Mutations in an antibody Fv against a DUF2513 domain-containing protein

Target, a DUF2513 domain-containing protein: MKLNEDCVRAVLLDVENEYQFGSFLHLKDFEESQSSKFSKEEIEYTIIRLEEAGFIIATIDWVNARPFYVSVGSLTWKGHEFLDNVRDSKVWSETKVVASKVGSVSLSMLATIASSVITKSLGLN

Starting Fv, with heavy chain (HC) and light chain (LC) each numbered sequentially: VH: EVQLVQSGAEVKKPGSSVKVSCKASGGSFSSSIISWVRQAPGQGLEWMGVINLEVDLINYAQKFQGRVTITADESTSTAYMELSSLRSEDTAVYYCARELLDTIDMGFQYWGQGTLVTVSS VL: NFMLTQPHSVSESPGKTVTISCTRSSGDIIRHAVQWYQQRPGSAPTTVIYEEKKRPSGVPDRFSGSIDSSSNSASLTISGLKTEDEADYYCQSKWWGSPTAVFGGGTKLTVL

All structures and changes in binding described here were predicted by computation, and none was observed experimentally.

1. HC I33Y with LC S98H was predicted to bind far worse than the starting design, which remained the reference. HC I33 had rested against target Y69, and the LC S98 backbone had hydrogen-bonded to target D61. The variant could not be placed reliably on the target, so crowding by either new ring was only a possible explanation.

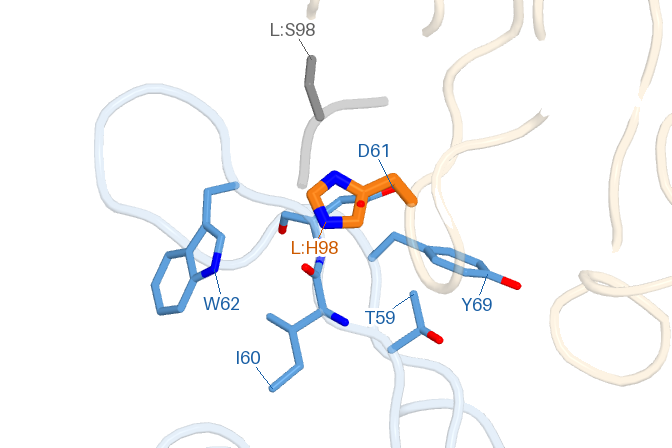
LC S98H near target D61 and W62, with the variant overlaid on the reference pose (old side chain gray, new orange, target residues blue). Only one of the repeated predictions is pictured each time, with dashes for its possible hydrogen bonds; the description keeps to bonds found in a majority of the models.

2. HC L57N with LC K54R gave a predicted loss and was not kept. HC L57 had lain against target R66 and F68, whereas LC K54 had only grazed target G22 and F24. Replacing a nonpolar contact with a polar amide seemed the likelier cause, although the variant's binding geometry was uncertain.

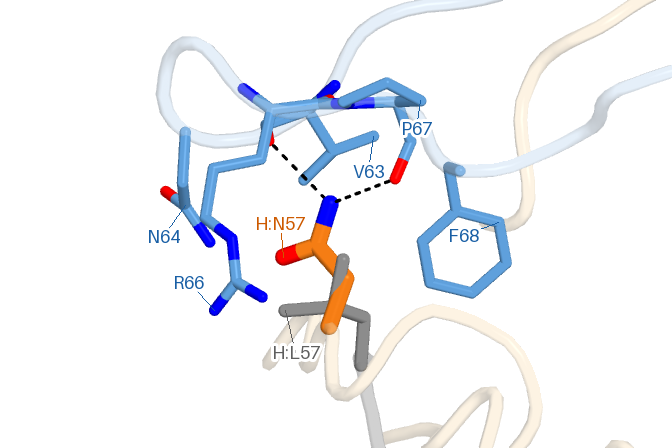
HC L57N beside target V63, R66 and F68.

3. HC V55K with HC M106R was predicted to stabilize the complex and became the reference. HC V55, in CDR-H2, had scarcely reached the target, but the longer lysine formed a salt bridge with target helix residue E44 and a hydrogen bond to the target P67 backbone. Neighboring HC E54 left target L27 and exchanged its backbone hydrogen bond to target K40 for a salt bridge. HC position 106 made no persistent contact before or after, so the lysine probably contributed more, though it was not tested alone.

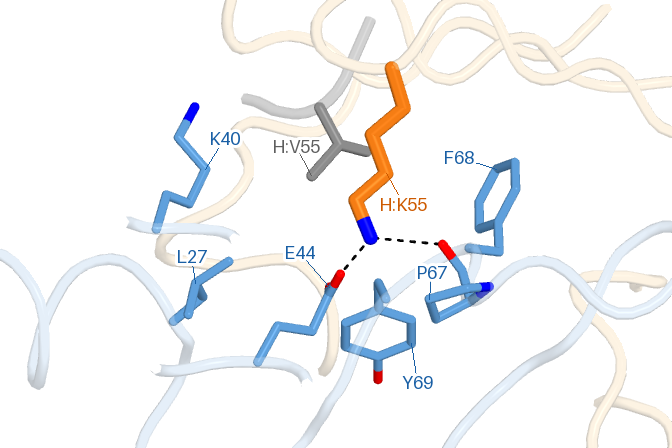
HC V55K among target K40, E44, P67 and F68.

4. LC E52F with LC W96D produced a predicted gain, and both mutations were carried forward. Neither original residue had engaged the target consistently. LC F52, in CDR-L2, now met target loop residue F24, while LC D96 only brushed target T59. HC K55 also added contacts with target R66 and F68, as did LC P99 with target D61. Pairing the aromatic rings plausibly buried nonpolar surface, but the mutations' effects were not separated.

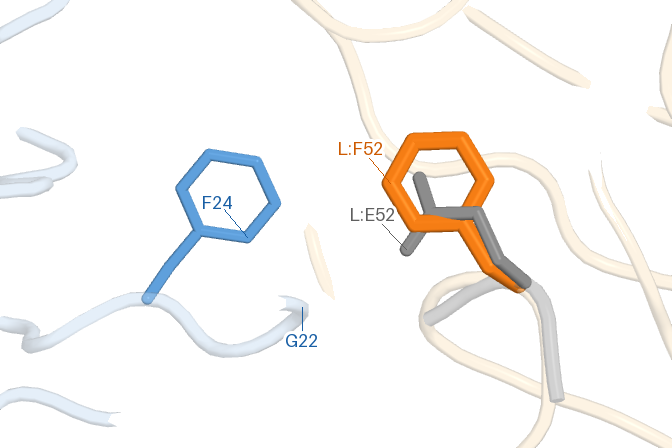
LC E52F near target G22 and F24, with the earlier binder overlaid on the new pose.

5. HC I104K was predicted to bind better and became the reference. The isoleucine, in CDR-H3, had touched target Y69; the lysine instead lay along target helix residue E32 and formed a salt bridge. Target Y69 gained contacts with HC I33 and HC E99, although HC D105 lost its hydrogen bond to target S71. The gain belonged to this mutation alone and probably reflected the new charge pair.

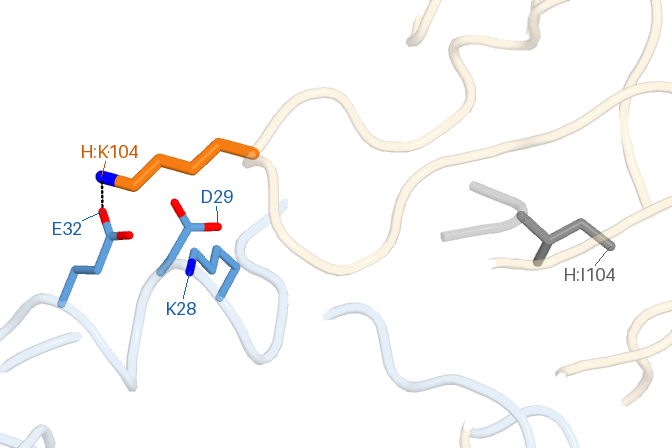
HC I104K near target K28, D29 and E32, with the earlier binder overlaid on the new pose.

6. HC S31N with LC D96H left predicted binding about the same, and the reference stood. HC position 31 had no lasting target contact in either form, and LC position 96 still only skimmed target T59. LC H32 lost its packing against that threonine. Both mutated sites appeared too peripheral for these changes to matter.

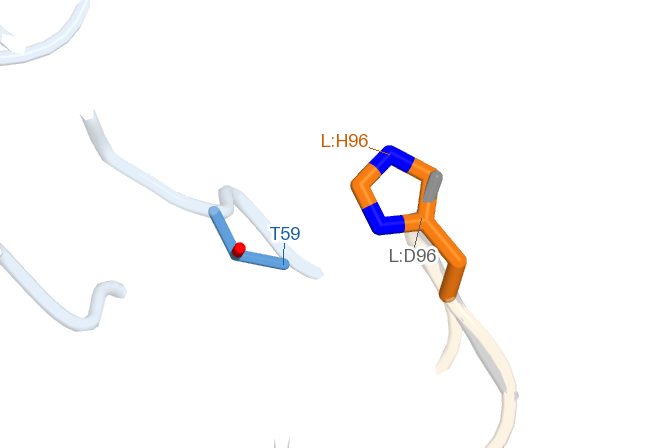
LC D96H beside target T59.

7. HC N52L with LC G97K was predicted to be roughly neutral and was not adopted. The leucine stayed against target F68 but could not supply the asparagine's hydrogen bond to its backbone. LC K97 preserved the glycine's main-chain hydrogen bond with target W62, an interaction that needs no particular side chain. Nonpolar contact may have offset the missing bond, or the mutations may have compensated for each other.

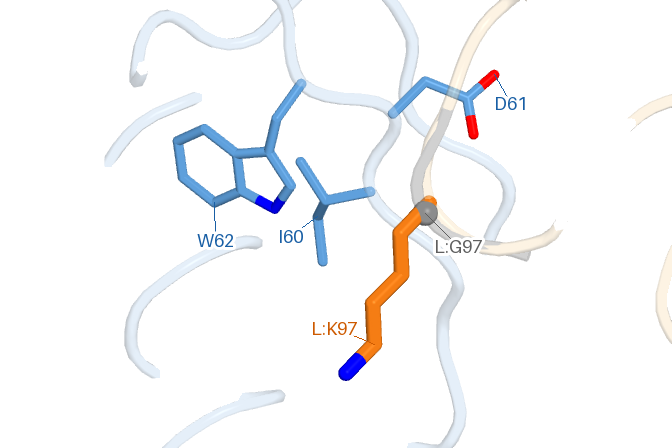
LC G97K alongside target I60, D61 and W62.

8. HC L101D was predicted to destabilize the complex and was dropped. The leucine had lightly touched target K28 and Y69, and the aspartate made a backbone hydrogen bond to K28. However, HC K104 switched its salt bridge from target E32 to target D61, and target H26 lost contacts with HC R106 and LC E51. The added charge apparently rearranged CDR-H3 at a cost greater than the local benefit.

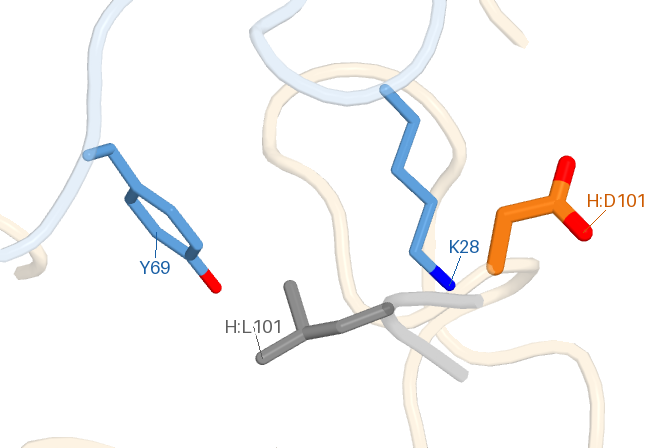
HC L101D near target K28 and Y69.

9. LC H32N with LC K94R made little difference to predicted binding, leaving the reference in place. The arginine maintained the lysine's salt bridge with target D61, suggesting that either positive side chain could serve. The asparagine made looser contact with target T59 than the histidine had, perhaps balanced by new contacts of LC I30 with target F21 and LC F52 with target G22.

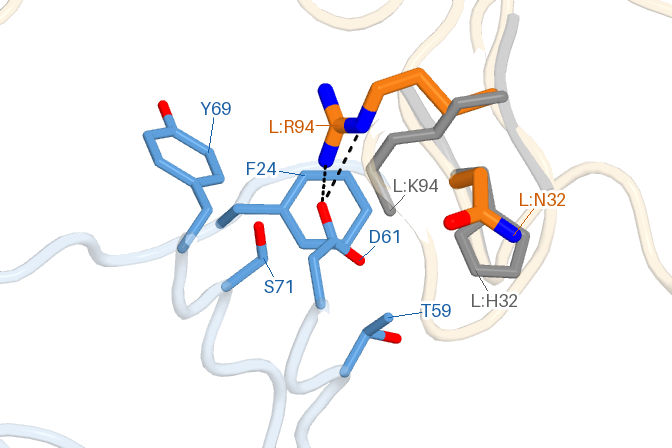
LC K94R and LC H32N with target F24, T59 and D61.

10. HC D102Q with LC P99R led to a predicted loss and was discarded. HC position 102 remained at the fringe of target K28. LC P99 had nestled against target strand residues D61, V63 and F68; the arginine added a salt bridge to D61 but gave up V63, and LC S98 lost its backbone hydrogen bond to target D61. Proline's compact ring may have shaped CDR-L3 in a way that an extra charge pair could not replace.

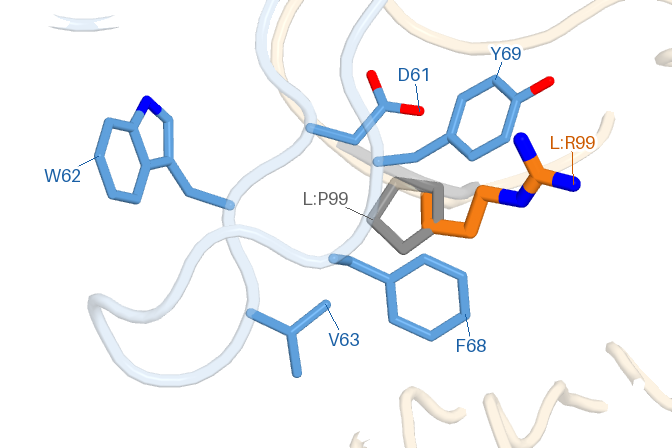
LC P99R among target D61, V63 and F68.

11. HC N59M brought no appreciable predicted change and was not retained. Both side chains leaned on target V63, while LC P99 lost contact with target D61. Greater hydrophobicity at this site seemed to offer no net advantage.

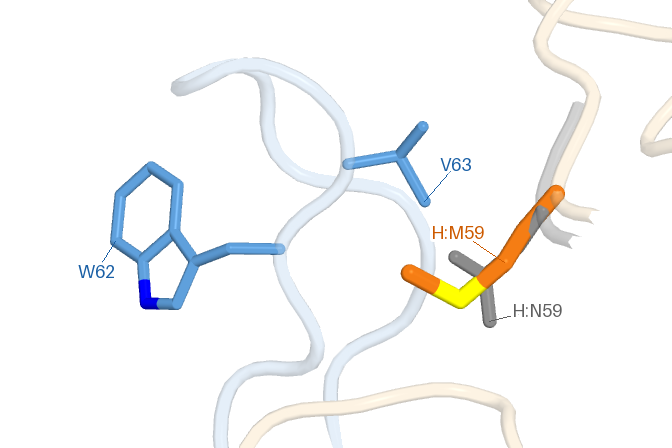
HC N59M next to target W62 and V63.

12. HC L57Y with LC F52Y was predicted to bind worse, so the reference was kept. HC Y57 retained the leucine's contacts with target R66 and F68 and also reached target P67, while LC Y52 still met target F24. Yet HC K55 lost its backbone hydrogen bond to target R66 and its contact with target F68, and LC K94 fitted less closely against target D61. The bulkier HC residue may have displaced HC K55, although a cost from the LC hydroxyl could not be excluded.

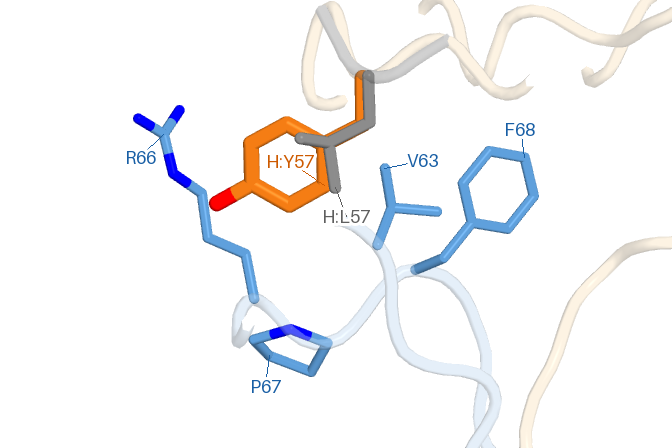
HC L57Y beside target R66, P67 and F68.

13. HC E54Q with HC K55T was predicted to destabilize the complex and was set aside. The salt bridges to target K40 and E44 disappeared, along with the lysine's hydrogen bonds and packing along target R66, P67 and F68. The glutamine merely grazed target K40, and the threonine target R66. This supported a role for complementary charges here without showing which mattered more.

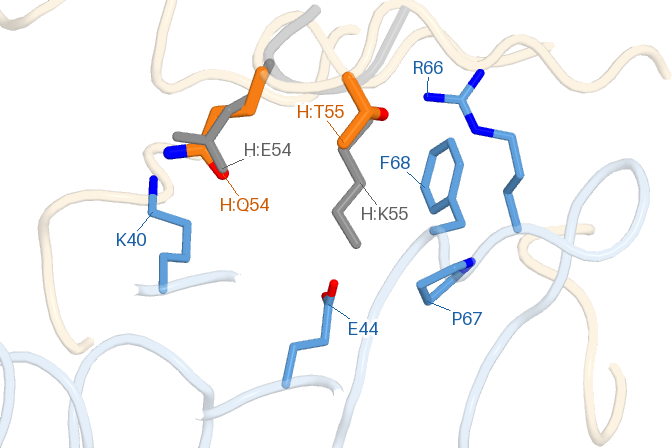
HC K55T and HC E54Q with target K40, E44, R66 and P67.

14. HC I51F with HC I58L was predicted to bind about as well as the reference and did not replace it. HC position 51 lost a marginal contact with target F68, and HC position 58 stayed just within reach of target V63. Their small part in the interface probably explained the tolerance, even though HC K55 no longer rested on target F68.

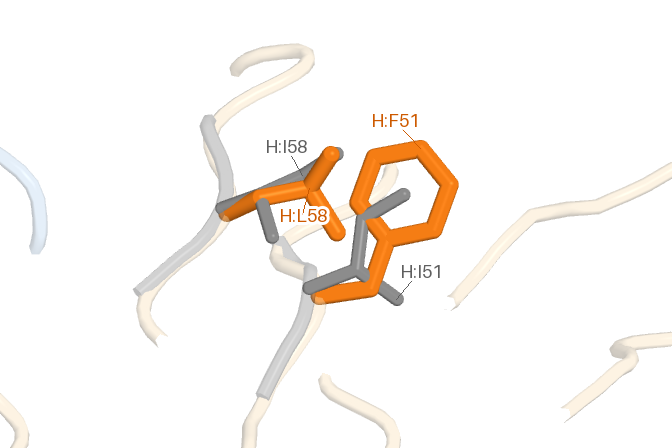
HC I58L and HC I51F, with no target residue close enough to be drawn.

The best design overall was variant 5, which carried HC V55K, I104K and M106R together with LC E52F and W96D. Its interface was modelled with confidence, and it was predicted to bind far better than the starting Fv.

Final sequence: VH: EVQLVQSGAEVKKPGSSVKVSCKASGGSFSSSIISWVRQAPGQGLEWMGVINLEKDLINYAQKFQGRVTITADESTSTAYMELSSLRSEDTAVYYCARELLDTKDRGFQYWGQGTLVTVSS VL: NFMLTQPHSVSESPGKTVTISCTRSSGDIIRHAVQWYQQRPGSAPTTVIYEFKKRPSGVPDRFSGSIDSSSNSASLTISGLKTEDEADYYCQSKWDGSPTAVFGGGTKLTVL

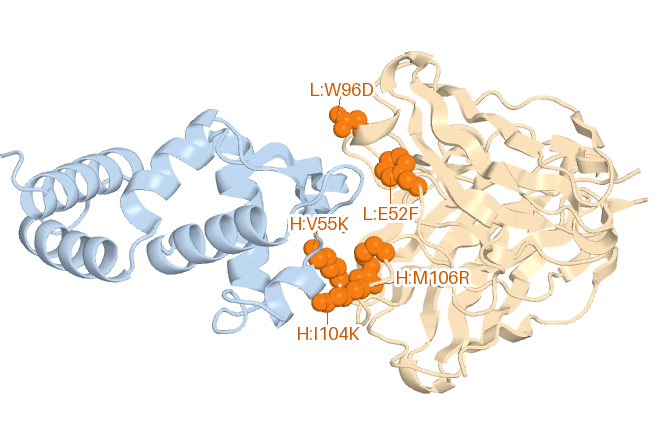
The final complex, with the target pale blue, the binder pale orange and the side chains that differ from the start as orange spheres.

Against this target, the predictions favored complementary charges combined with nonpolar packing. HC K104, facing target E32, had the most direct support. An acid at HC 54 and a lysine at HC 55 matched target K40 and E44, and either lysine or arginine at LC 94 paired with target D61. Target F68 was surrounded by HC I33, V50, N52 and L57 and by LC P99, while phenylalanine at LC 52 suited target F24. HC R106 lay against target H26 and Y69 in the final model, and the backbone of LC 97 and 98 bonded to target W62 and D61.

The predictions disfavored aspartate at HC 101. With less certainty, because the mutations came in pairs, they also argued against neutralizing HC 54 and 55, placing asparagine or tyrosine at HC 57, replacing LC P99 with arginine, or introducing rings at HC 33 and LC 98 together. New contacts tended to be favored when they left the surrounding salt bridges and backbone hydrogen bonds largely intact.